The binder covered a surface of helices and loops on an NAD-dependent epimerase/dehydratase domain-containing protein from durum wheat, where exposed aromatic side chains lay among charged ones. Every statement about binding here rests on computed structures and outcomes, with nothing measured.

Target sequence: MDPCRIIDGEADETCWSDLEFCKNTKTAAEQAAWELAKERKLDLVVINPPLVLGPLLQTVVNASTLHTAKYLDGSMQTYTNAAQAYVHVWDVADAHVRAYEMPNAHGQYLCAGRTLHRSEVCCILAKFFLEYPVPTRCKEGAGEMKKGCRFSSRRIMELGVGITPASQCLYDTVTSLQDKGILPRRHADMS

Starting nanobody (VHH): QVQLVESGGGLVQAGGSLRLSCGASGTSFIFNIMGWYRQASGKQRELVASIHSRGYTKYADSVKGRFTISRDNAKNTVYLQMNSLKPEDTAVYYCKALRFTDDDIDQYWGQGTQVTVSS

Backbone model:
């Protein structure tokens, strides 16, 4: 696990700039990109999102989309005691555009929305999508809920990128799955 | 108290056009998604069109190419331009708005406006 410096309960880009952290977490592809940028005298800018949700951009369900779908299709009887940061796919797209357009953009930018516990995720899904068998109980029982890591998006927001609420990330994901026929629409008595 | 008020309904000949408006009162926030649903006599309410605050739209197949949804975020108002109207478009049209927060979704409905398309 990467030792993240948490200031005011949030991690920021300085966690990624630590020399030891950079050595241990960067992929060969990322290292190659930075080396190429240096060699070509390019101003490389990197956008770091957490779990990306929203309307499907592909015809095939990916791991991020399965993260939400598993709570709706009856395959999960319980949710785990875990938390996850989310971000809307359109915010990530905006971040890339703004980073390309803004001459003062440089280095890394976290692009993250709210961190939600699985109980909060299931609560949102159950409230708004009554037709699905969303789990209501934690697998590990009624113990203390894990908080997870929160991330600061201050730097990307200073470039003018807005952050979409986590409930909308979930809503847009589910409605996209319904539109593509991956999740069934059921006849609901309420509108 | 949040209220959605539709306007612009009425009687129109087939092939004609109408523009529906839905304005919000009792709120200072901008809705994340606004849209139009319709309910014909004896049928279930169905989505006609929806639009995100960022401009992304959805349309029912039956209205695609004929109807255009738009919004004015500053006025918190959604519009439905309905062209090439058919008798099958006859229904009560309802405005719907959604507000998202990190842990909740608030849903609001208007009272509806009648659209009647004569042949």
């Amino acid at each position: 696990m990467d030792p993240c410096r948490i200031i005011d309960g949030e991690a920021d880009e300085t966690c990624w700039s630590d020399l030891e952290f950079c050595k241990n977490t960067k992929t060969a592809a990322e290292q190659a990109a930075w080396e190429l940028a240096k060699e070509r005298k390019l101003d490389l800018v990197v956008i770091n999102p957490p779990l990306v949700l929203g309307p499907l951009l592909q015809t095939v369900v990916n791991a991020s989309t399965l993260h939400t779908a598993k709570y709706l299709d009856g395959s999960m009887q319980t949710y785990t005691n875990a938390a996850q940061a989310y971000v809307h796919v359109w915010d990530v797209a905006d971040a890339h555009v703004r980073a390309y357009e803004m001459p003062n953009a440089h280095g890394q930018y976290l692009c993250a929305g709210r961190t939600l516990h699985r109980s909060e995720v299931c609560c949102i899904l159950a409230k708004f999508f009554l037709e699905y068998p969303v789990p209501t109980r934690c697998k590990e029982g009624a113990g203390e809920m894990k908080k997870g890591c929160r991330f600061s998006s201050r730097r990307i927001m200073e470039l003018g990128v807005g952050i979409t609420p986590a409930s909308q990330c979930l809503y847009d994901t589910v409605t996209s799955l319904q539109d593509k026929g991956i999740l069934p629409r059921r006849h609901a008595d309420m509108s | 108290q949040v209220q959605l008020v539709e306007s612009g309904g009425g009687l129109v000949q087939a092939g004609g056009s109408l523009r529906l408006s839905c304005g919000a009162s009792g709120t200072s926030f901008i809705f994340n998604i606004m849209g139009w649903y319709r309910q014909a006599s004896g049928k279930q309410r169905e989505l006609v069109a929806s639009i995100h605050s960022r401009g992304y739209t959805k349309y029912a197949d039956s209205v695609k190419g004929r109807f255009t949804i738009s919004r004015d975020n500053a006025k918190n108002t959604v519009y439905l331009q309905m062209n090439s109207l058919k008798p099958e478009d006859t229904a009560v049209y309802y405005c719907k708005a959604l507000r998202f927060t990190d842990d909740d979704i608030d849903q609001y409905w208007g009272q509806g406006t009648q659209v009647t398309v004569s042949s």

Numbering runs sequentially along each chain rather than by an antibody scheme. Each trial was built on and compared with the best design so far, called the reference.

## Trial 1: positions 33 and 52

Swapping isoleucine 33 to phenylalanine in CDR1 and histidine 52 to tryptophan in CDR2 was predicted to be severely damaging. Ile33 had rested against target Tyr171, while His52 grazed target Gln168. The variant could not be placed reliably, perhaps because the larger rings did not fit.

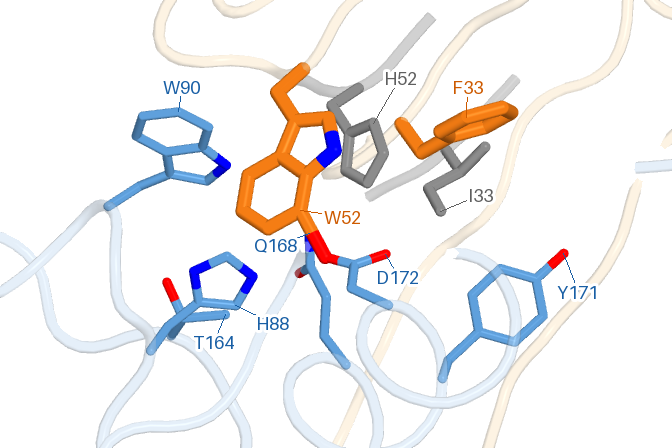
Isoleucine 33 to phenylalanine and histidine 52 to tryptophan, old side chains gray and new orange, with target Trp90, Gln168 and Tyr171 in blue. Dashes in these pictures mark polar contacts in a single prediction; the text counts only contacts that most of the models share.

## Trial 2: positions 56 and 100

Tyrosine 56 to tryptophan in CDR2, with phenylalanine 100 to glutamate in CDR3, had a strongly negative predicted effect. Tyr56 had touched target Trp90, and Phe100 had nestled among target Pro165, Ser167, Gln168 and Tyr171. No dependable pose emerged; burying a carboxylate in the ring's place was plausibly costly.

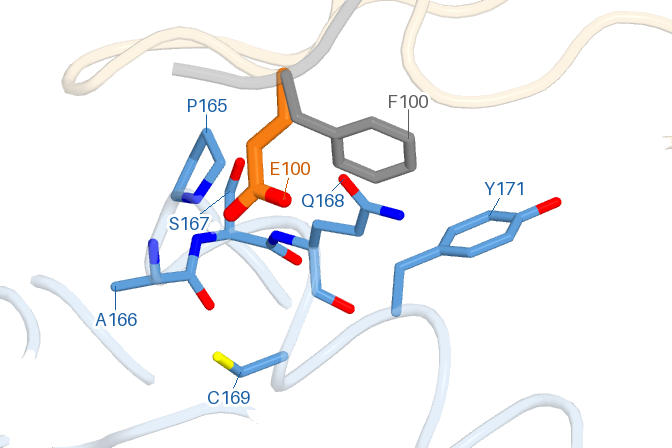
Phenylalanine 100 to glutamate, overlaid on the earlier pose, with target Pro165, Gln168 and Tyr171.

## Trial 3: positions 98 and 103

In CDR3, leucine 98 to phenylalanine and aspartate 103 to tyrosine were together predicted to be beneficial. Phe98 kept leucine's contact with target Tyr171. Asp103 had sat near the similarly charged target Glu120, whereas Tyr103 lay against that residue and target Leu116, possibly trading repulsion for packing. This design became the reference.

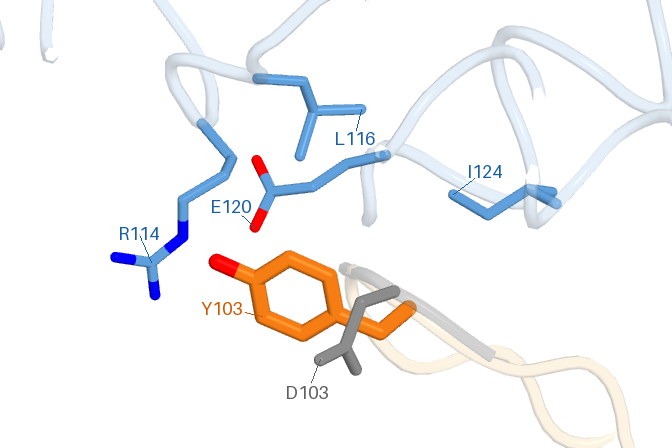
Aspartate 103 to tyrosine, with target Leu116 and Glu120.

## Trial 4: positions 98 and 100

Changing phenylalanine 98 to threonine and phenylalanine 100 to leucine was predicted to be highly deleterious. Both positions lost target Tyr171. Leu100 reached target Phe128 and kept Gln168 but left Pro165 and Ser167, suggesting that the smaller side chains covered this patch poorly.

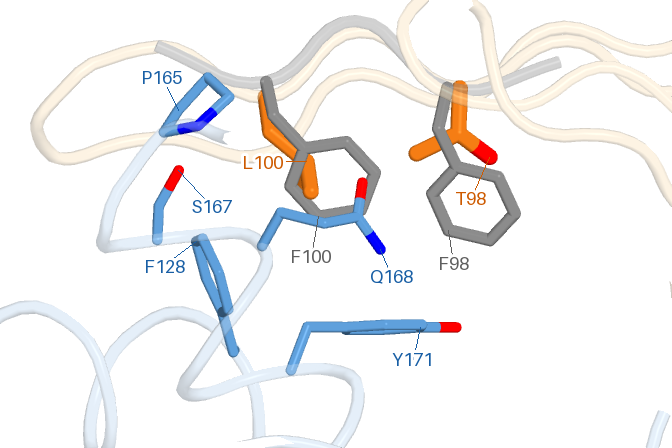
Phenylalanine 98 to threonine and phenylalanine 100 to leucine, with target Phe128 and Tyr171.

## Trial 5: positions 103 and 104

Tyrosine 103 to glutamate with aspartate 104 to glutamine was predicted to be neutral. Glu103 gave up the ring's packing and formed a salt bridge to target Arg114, though near the acidic Glu120. Gln104 lost the bridge to target Lys127 but kept a backbone hydrogen bond to Ser167. Gains and losses may have cancelled, and the reference stayed.

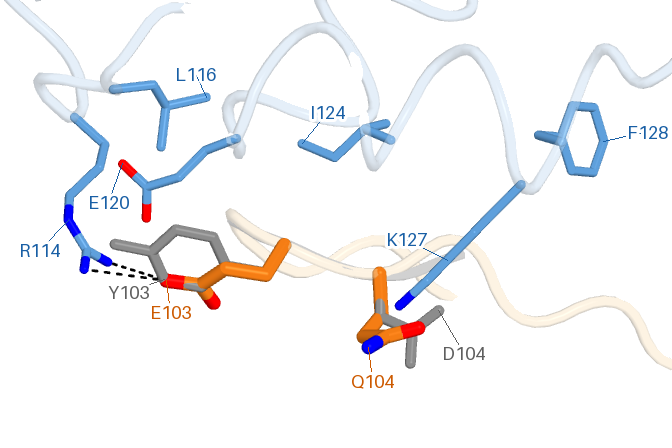
Tyrosine 103 to glutamate and aspartate 104 to glutamine, with target Arg114, Glu120 and Lys127.

## Trial 6: positions 33 and 56

The predicted effect of isoleucine 33 to glycine and tyrosine 56 to glycine was strongly negative. In this reference, Ile33 touched target Gln168, and Tyr56 both leaned on and hydrogen-bonded with target Trp90 and Asp94. The glycines kept none of this and may also have loosened the loops.

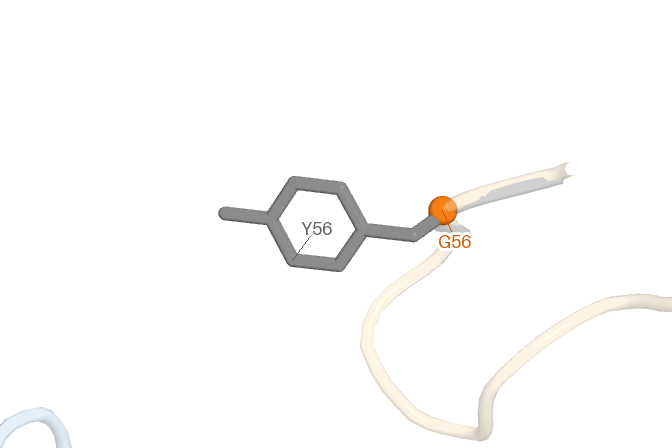
Tyrosine 56 to glycine, with the old binder overlaid on the new pose and no target residue near enough to draw.

## Trial 7: positions 54 and 58

The CDR2 pair of arginine 54 to tyrosine and lysine 58 to arginine was predicted to be advantageous. Position 54 exchanged salt bridges to target Asp91 and Asp94, and a bond to the Gly162 backbone, for contact with Trp90. Arg58 preserved the bridge to target Asp179 and reached Thr175, despite approaching the positive Arg185. Binder His52 also gained a hydrogen bond to target Asp172. Exposed salt bridges often contribute little, which may explain why the trade paid. Both swaps were carried forward.

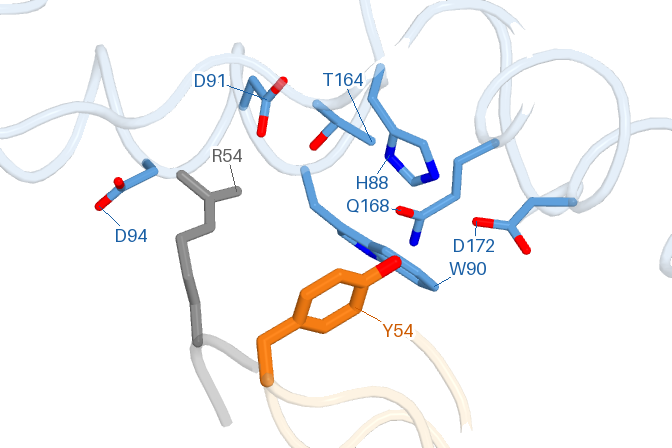
Arginine 54 to tyrosine, with target Trp90, Asp91 and Asp94.

## Trial 8: positions 58 and 102

Arginine 58 to proline with aspartate 102 to leucine in CDR3 was predicted to be very damaging. Pro58 made no lasting contact, forfeiting the bridge to target Asp179. Leu102 still touched target Arg114 but lost aspartate's salt bridge to it and the hydrogen bonds to the target backbone at Ala166 and Ser167. Either swap could have been responsible.

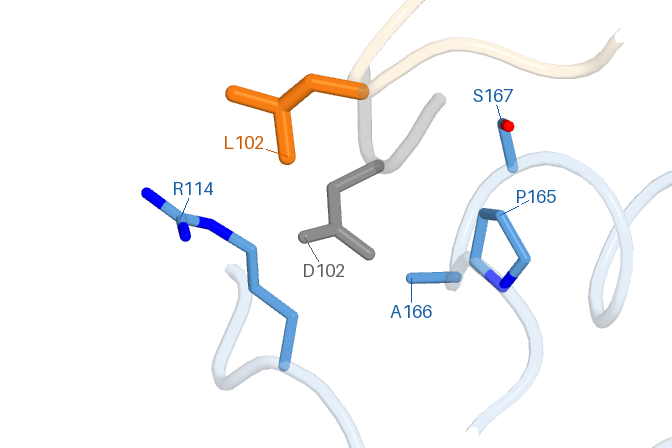
Aspartate 102 to leucine, with target Arg114, Ala166 and Ser167.

## Trial 9: positions 32 and 102

Lengthening asparagine 32 to glutamine in CDR1 and aspartate 102 to glutamate was predicted to be tolerated, leaving the reference unchanged. Gln32 met target Gln168 without asparagine's hydrogen bond. Glu102 retained the bridge to target Arg114 and the backbone bonds, so charge seemed to matter more than length.

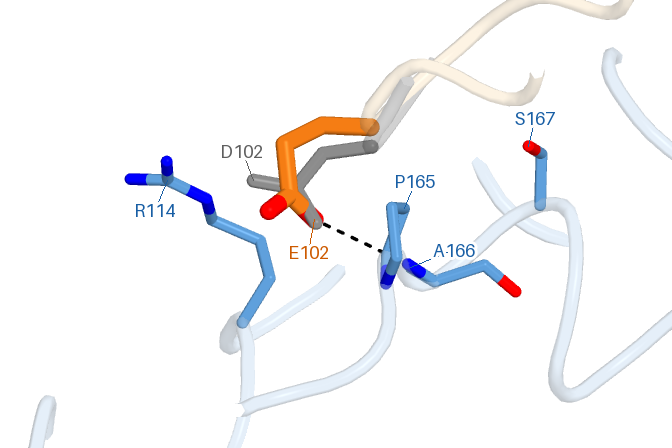
Aspartate 102 to glutamate, with target Arg114, Pro165 and Ser167.

## Trial 10: positions 102 and 104

For aspartate 102 to serine and aspartate 104 to alanine, the predicted effect was sharply negative. The salt bridges to target Arg114 and Lys127 vanished, and Ser102 only brushed target Ala166 and Ser167. Since trial 5 had tolerated losing the Lys127 bridge, position 102 was the likelier cause.

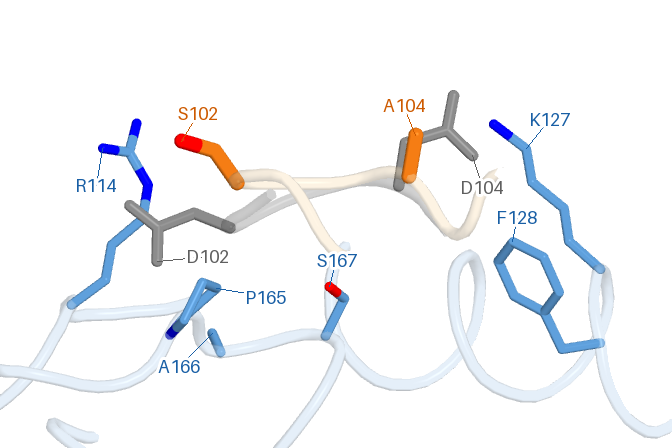
Aspartate 102 to serine and aspartate 104 to alanine, with target Arg114, Lys127 and Ser167.

## Trial 11: positions 52 and 56

Histidine 52 to threonine with tyrosine 56 to phenylalanine was predicted to be deleterious. The shorter Thr52 lost the hydrogen bond to target Asp172, and both positions lost target Trp90, although Phe56 stayed on target Pro55. A new bond from binder Tyr54 to Asp172 apparently did not compensate.

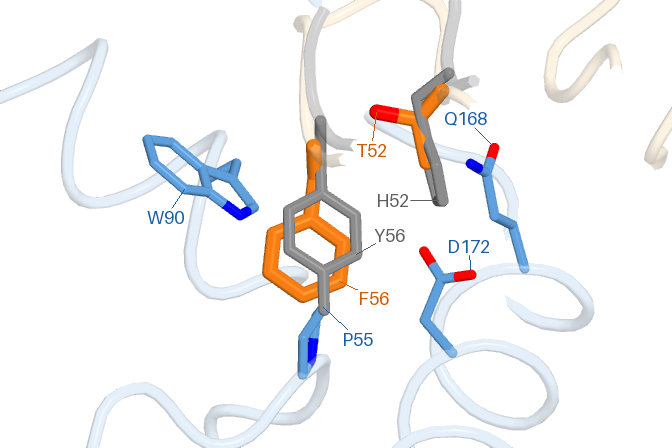
Histidine 52 to threonine and tyrosine 56 to phenylalanine, with target Pro55, Trp90 and Asp172.

## Trial 12: positions 56 and 58

Swapping tyrosine 56 to tryptophan and arginine 58 to tyrosine was predicted to be severely damaging. Trp56 held target Trp90 but not Pro55. The uncharged Tyr58 left target Thr175 and scarcely reached Asp179, so the missing salt bridge probably contributed.

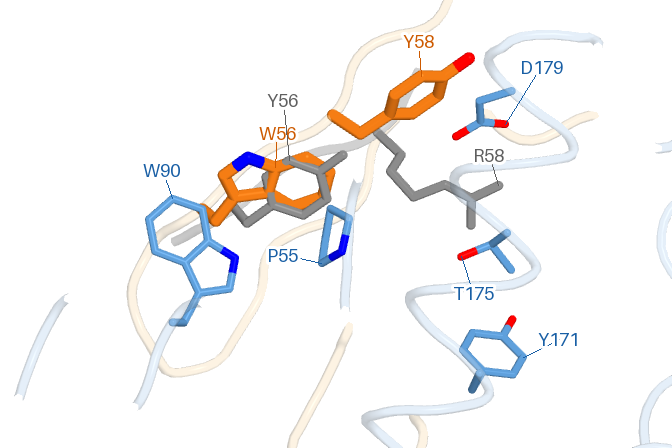
Tyrosine 56 to tryptophan and arginine 58 to tyrosine, with target Trp90, Thr175 and Asp179.

## Trial 13: positions 54 and 56

Tyrosine 54 to proline with tyrosine 56 to glutamine was predicted to be neutral and was not kept. Pro54 lost target Trp90, while Gln56 retained it but left target Pro55. The contacts did not explain why this cost so little, but neither ring appeared essential.

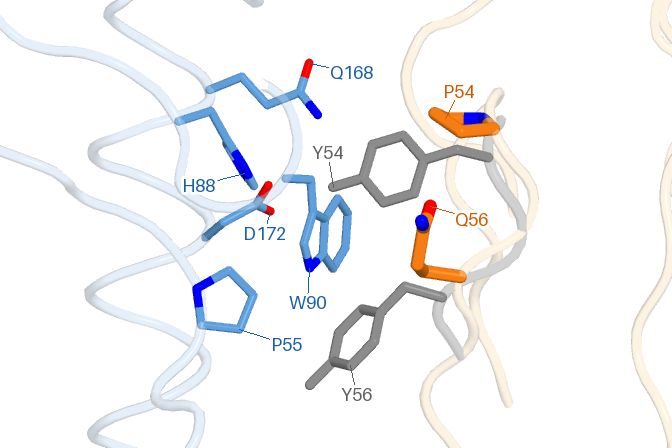
Tyrosine 54 to proline and tyrosine 56 to glutamine, with target Pro55 and Trp90.

## Trial 14: positions 99 and 105

The predicted effect of arginine 99 to lysine and isoleucine 105 to lysine, both in CDR3, was positive. Position 99 had no stable target contact before or after. Lys105 left target Ser167 but still lay against Phe128 and Tyr171, where a long cationic side chain could suit the rings. Binder Phe100 also reached Phe128, and the binder backbone at Tyr103 bonded to target Lys127. The swaps' contributions could not be separated, and both entered the reference.

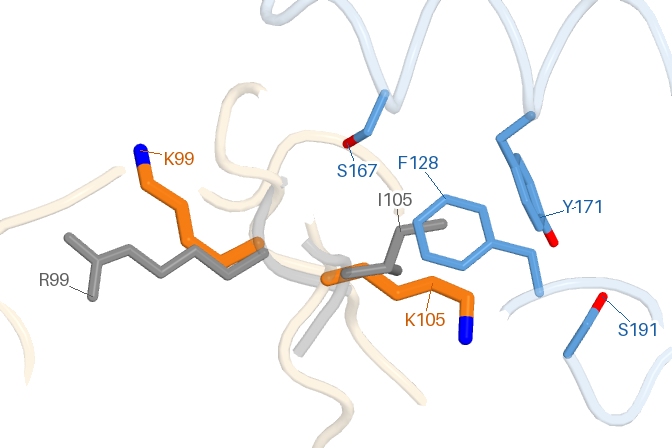
Arginine 99 to lysine and isoleucine 105 to lysine, with target Phe128 and Tyr171.

## Trial 15: positions 54 and 103

Tyrosine 54 to tryptophan with tyrosine 103 to phenylalanine was predicted to be tolerated, without displacing the reference. Trp54 stayed on target Trp90 and traded a hydrogen bond to Asp91 for contact with His88. Phe103 kept tyrosine's contacts and added target Arg114 and Glu120, suggesting that the hydroxyl was dispensable.

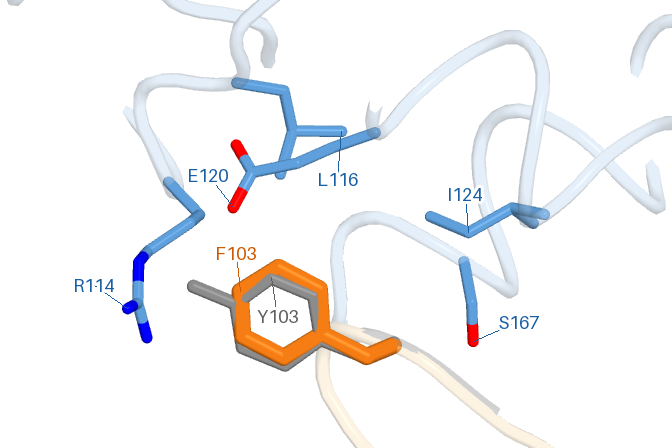
Tyrosine 103 to phenylalanine, with target Arg114, Leu116 and Glu120.

## Trial 16: positions 54 and 100

Changing tyrosine 54 to glutamine and phenylalanine 100 to tryptophan was predicted to be highly deleterious. Gln54 kept target Trp90 but lost the bond to Asp91, and Trp100 had the same neighbours as phenylalanine, so the contacts explained little. Position 54 had accepted very different residues, which pointed tentatively to a poor fit at 100.

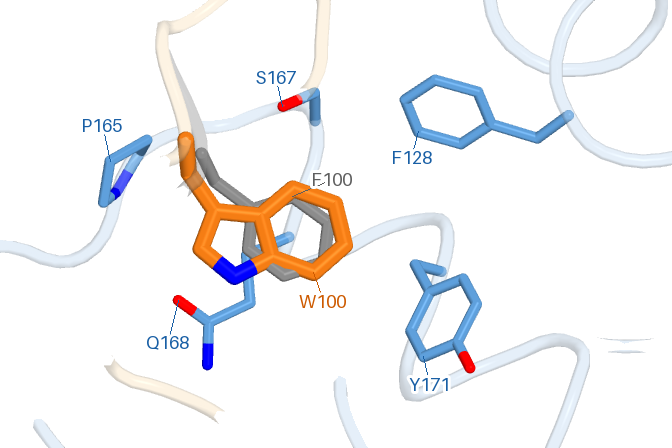
Phenylalanine 100 to tryptophan, with target Phe128, Pro165 and Tyr171.

## Trial 17: positions 58 and 101

Arginine 58 to tyrosine with threonine 101 to phenylalanine in CDR3 had a negative predicted effect. Tyr58 touched target Asp179 but could not pair with its charge. Phe101 preserved the backbone bond to target Ser167, making the lost bridge the more plausible cause.

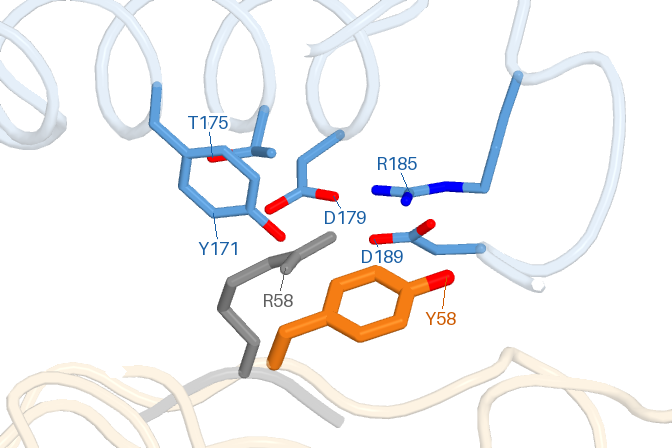
Arginine 58 to tyrosine, with target Thr175, Asp179 and Arg185.

## Trial 18: positions 56 and 105

Tyrosine 56 to isoleucine with lysine 105 to tyrosine was predicted to be damaging. Ile56 kept target Trp90 but lost Pro55, while Tyr105 kept target Phe128 but lost Tyr171. The backbone bond from binder Tyr103 to target Lys127 also went, so CDR3 may have been less well seated.

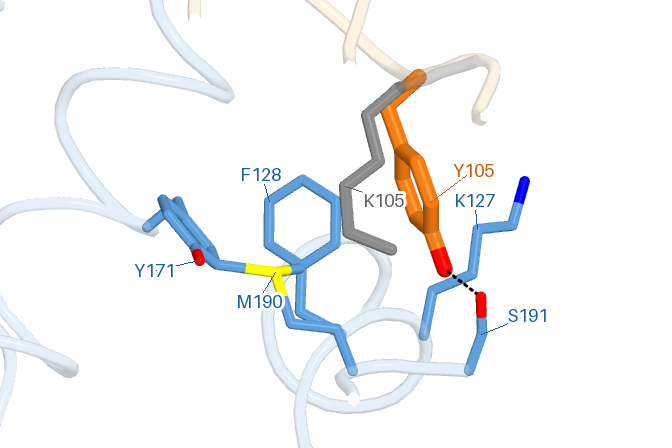
Lysine 105 to tyrosine, with target Lys127, Phe128 and Tyr171.

## The resulting design

The best design came from trial 14 and also carried the swaps of trials 3 and 7. Its interface was modelled with confidence and predicted to be far better than the starting one.

Final sequence: QVQLVESGGGLVQAGGSLRLSCGASGTSFIFNIMGWYRQASGKQRELVASIHSYGYTRYADSVKGRFTISRDNAKNTVYLQMNSLKPEDTAVYYCKAFKFTDYDKDQYWGQGTQVTVSS

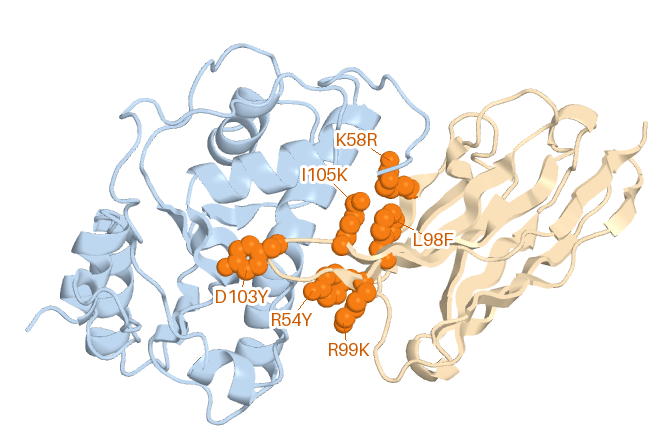
The final complex, target pale blue and binder pale orange, with side chains that differ from the start as orange spheres.

## What the predictions favored

Because swaps came in pairs, preferences at single positions remain inferences. In CDR3, the predictions favored covering target Tyr171 and Phe128 with phenylalanines at binder positions 98 and 100 and lysine at 105. They also favored an acid at 102, facing target Arg114 and the backbone of Ala166 and Ser167. In CDR2, they favored histidine at 52 beside target Asp172 and a positive side chain at 58 opposite target Asp179.

Binder positions 54, 103 and 104 were more permissive, and 56 accepted glutamine, though designs with its other replacements fell behind. The changes to avoid, by these predictions, were removing the charge at 58 or 102, stripping 33 and 56 to glycine, and giving 100 a smaller, larger or charged side chain.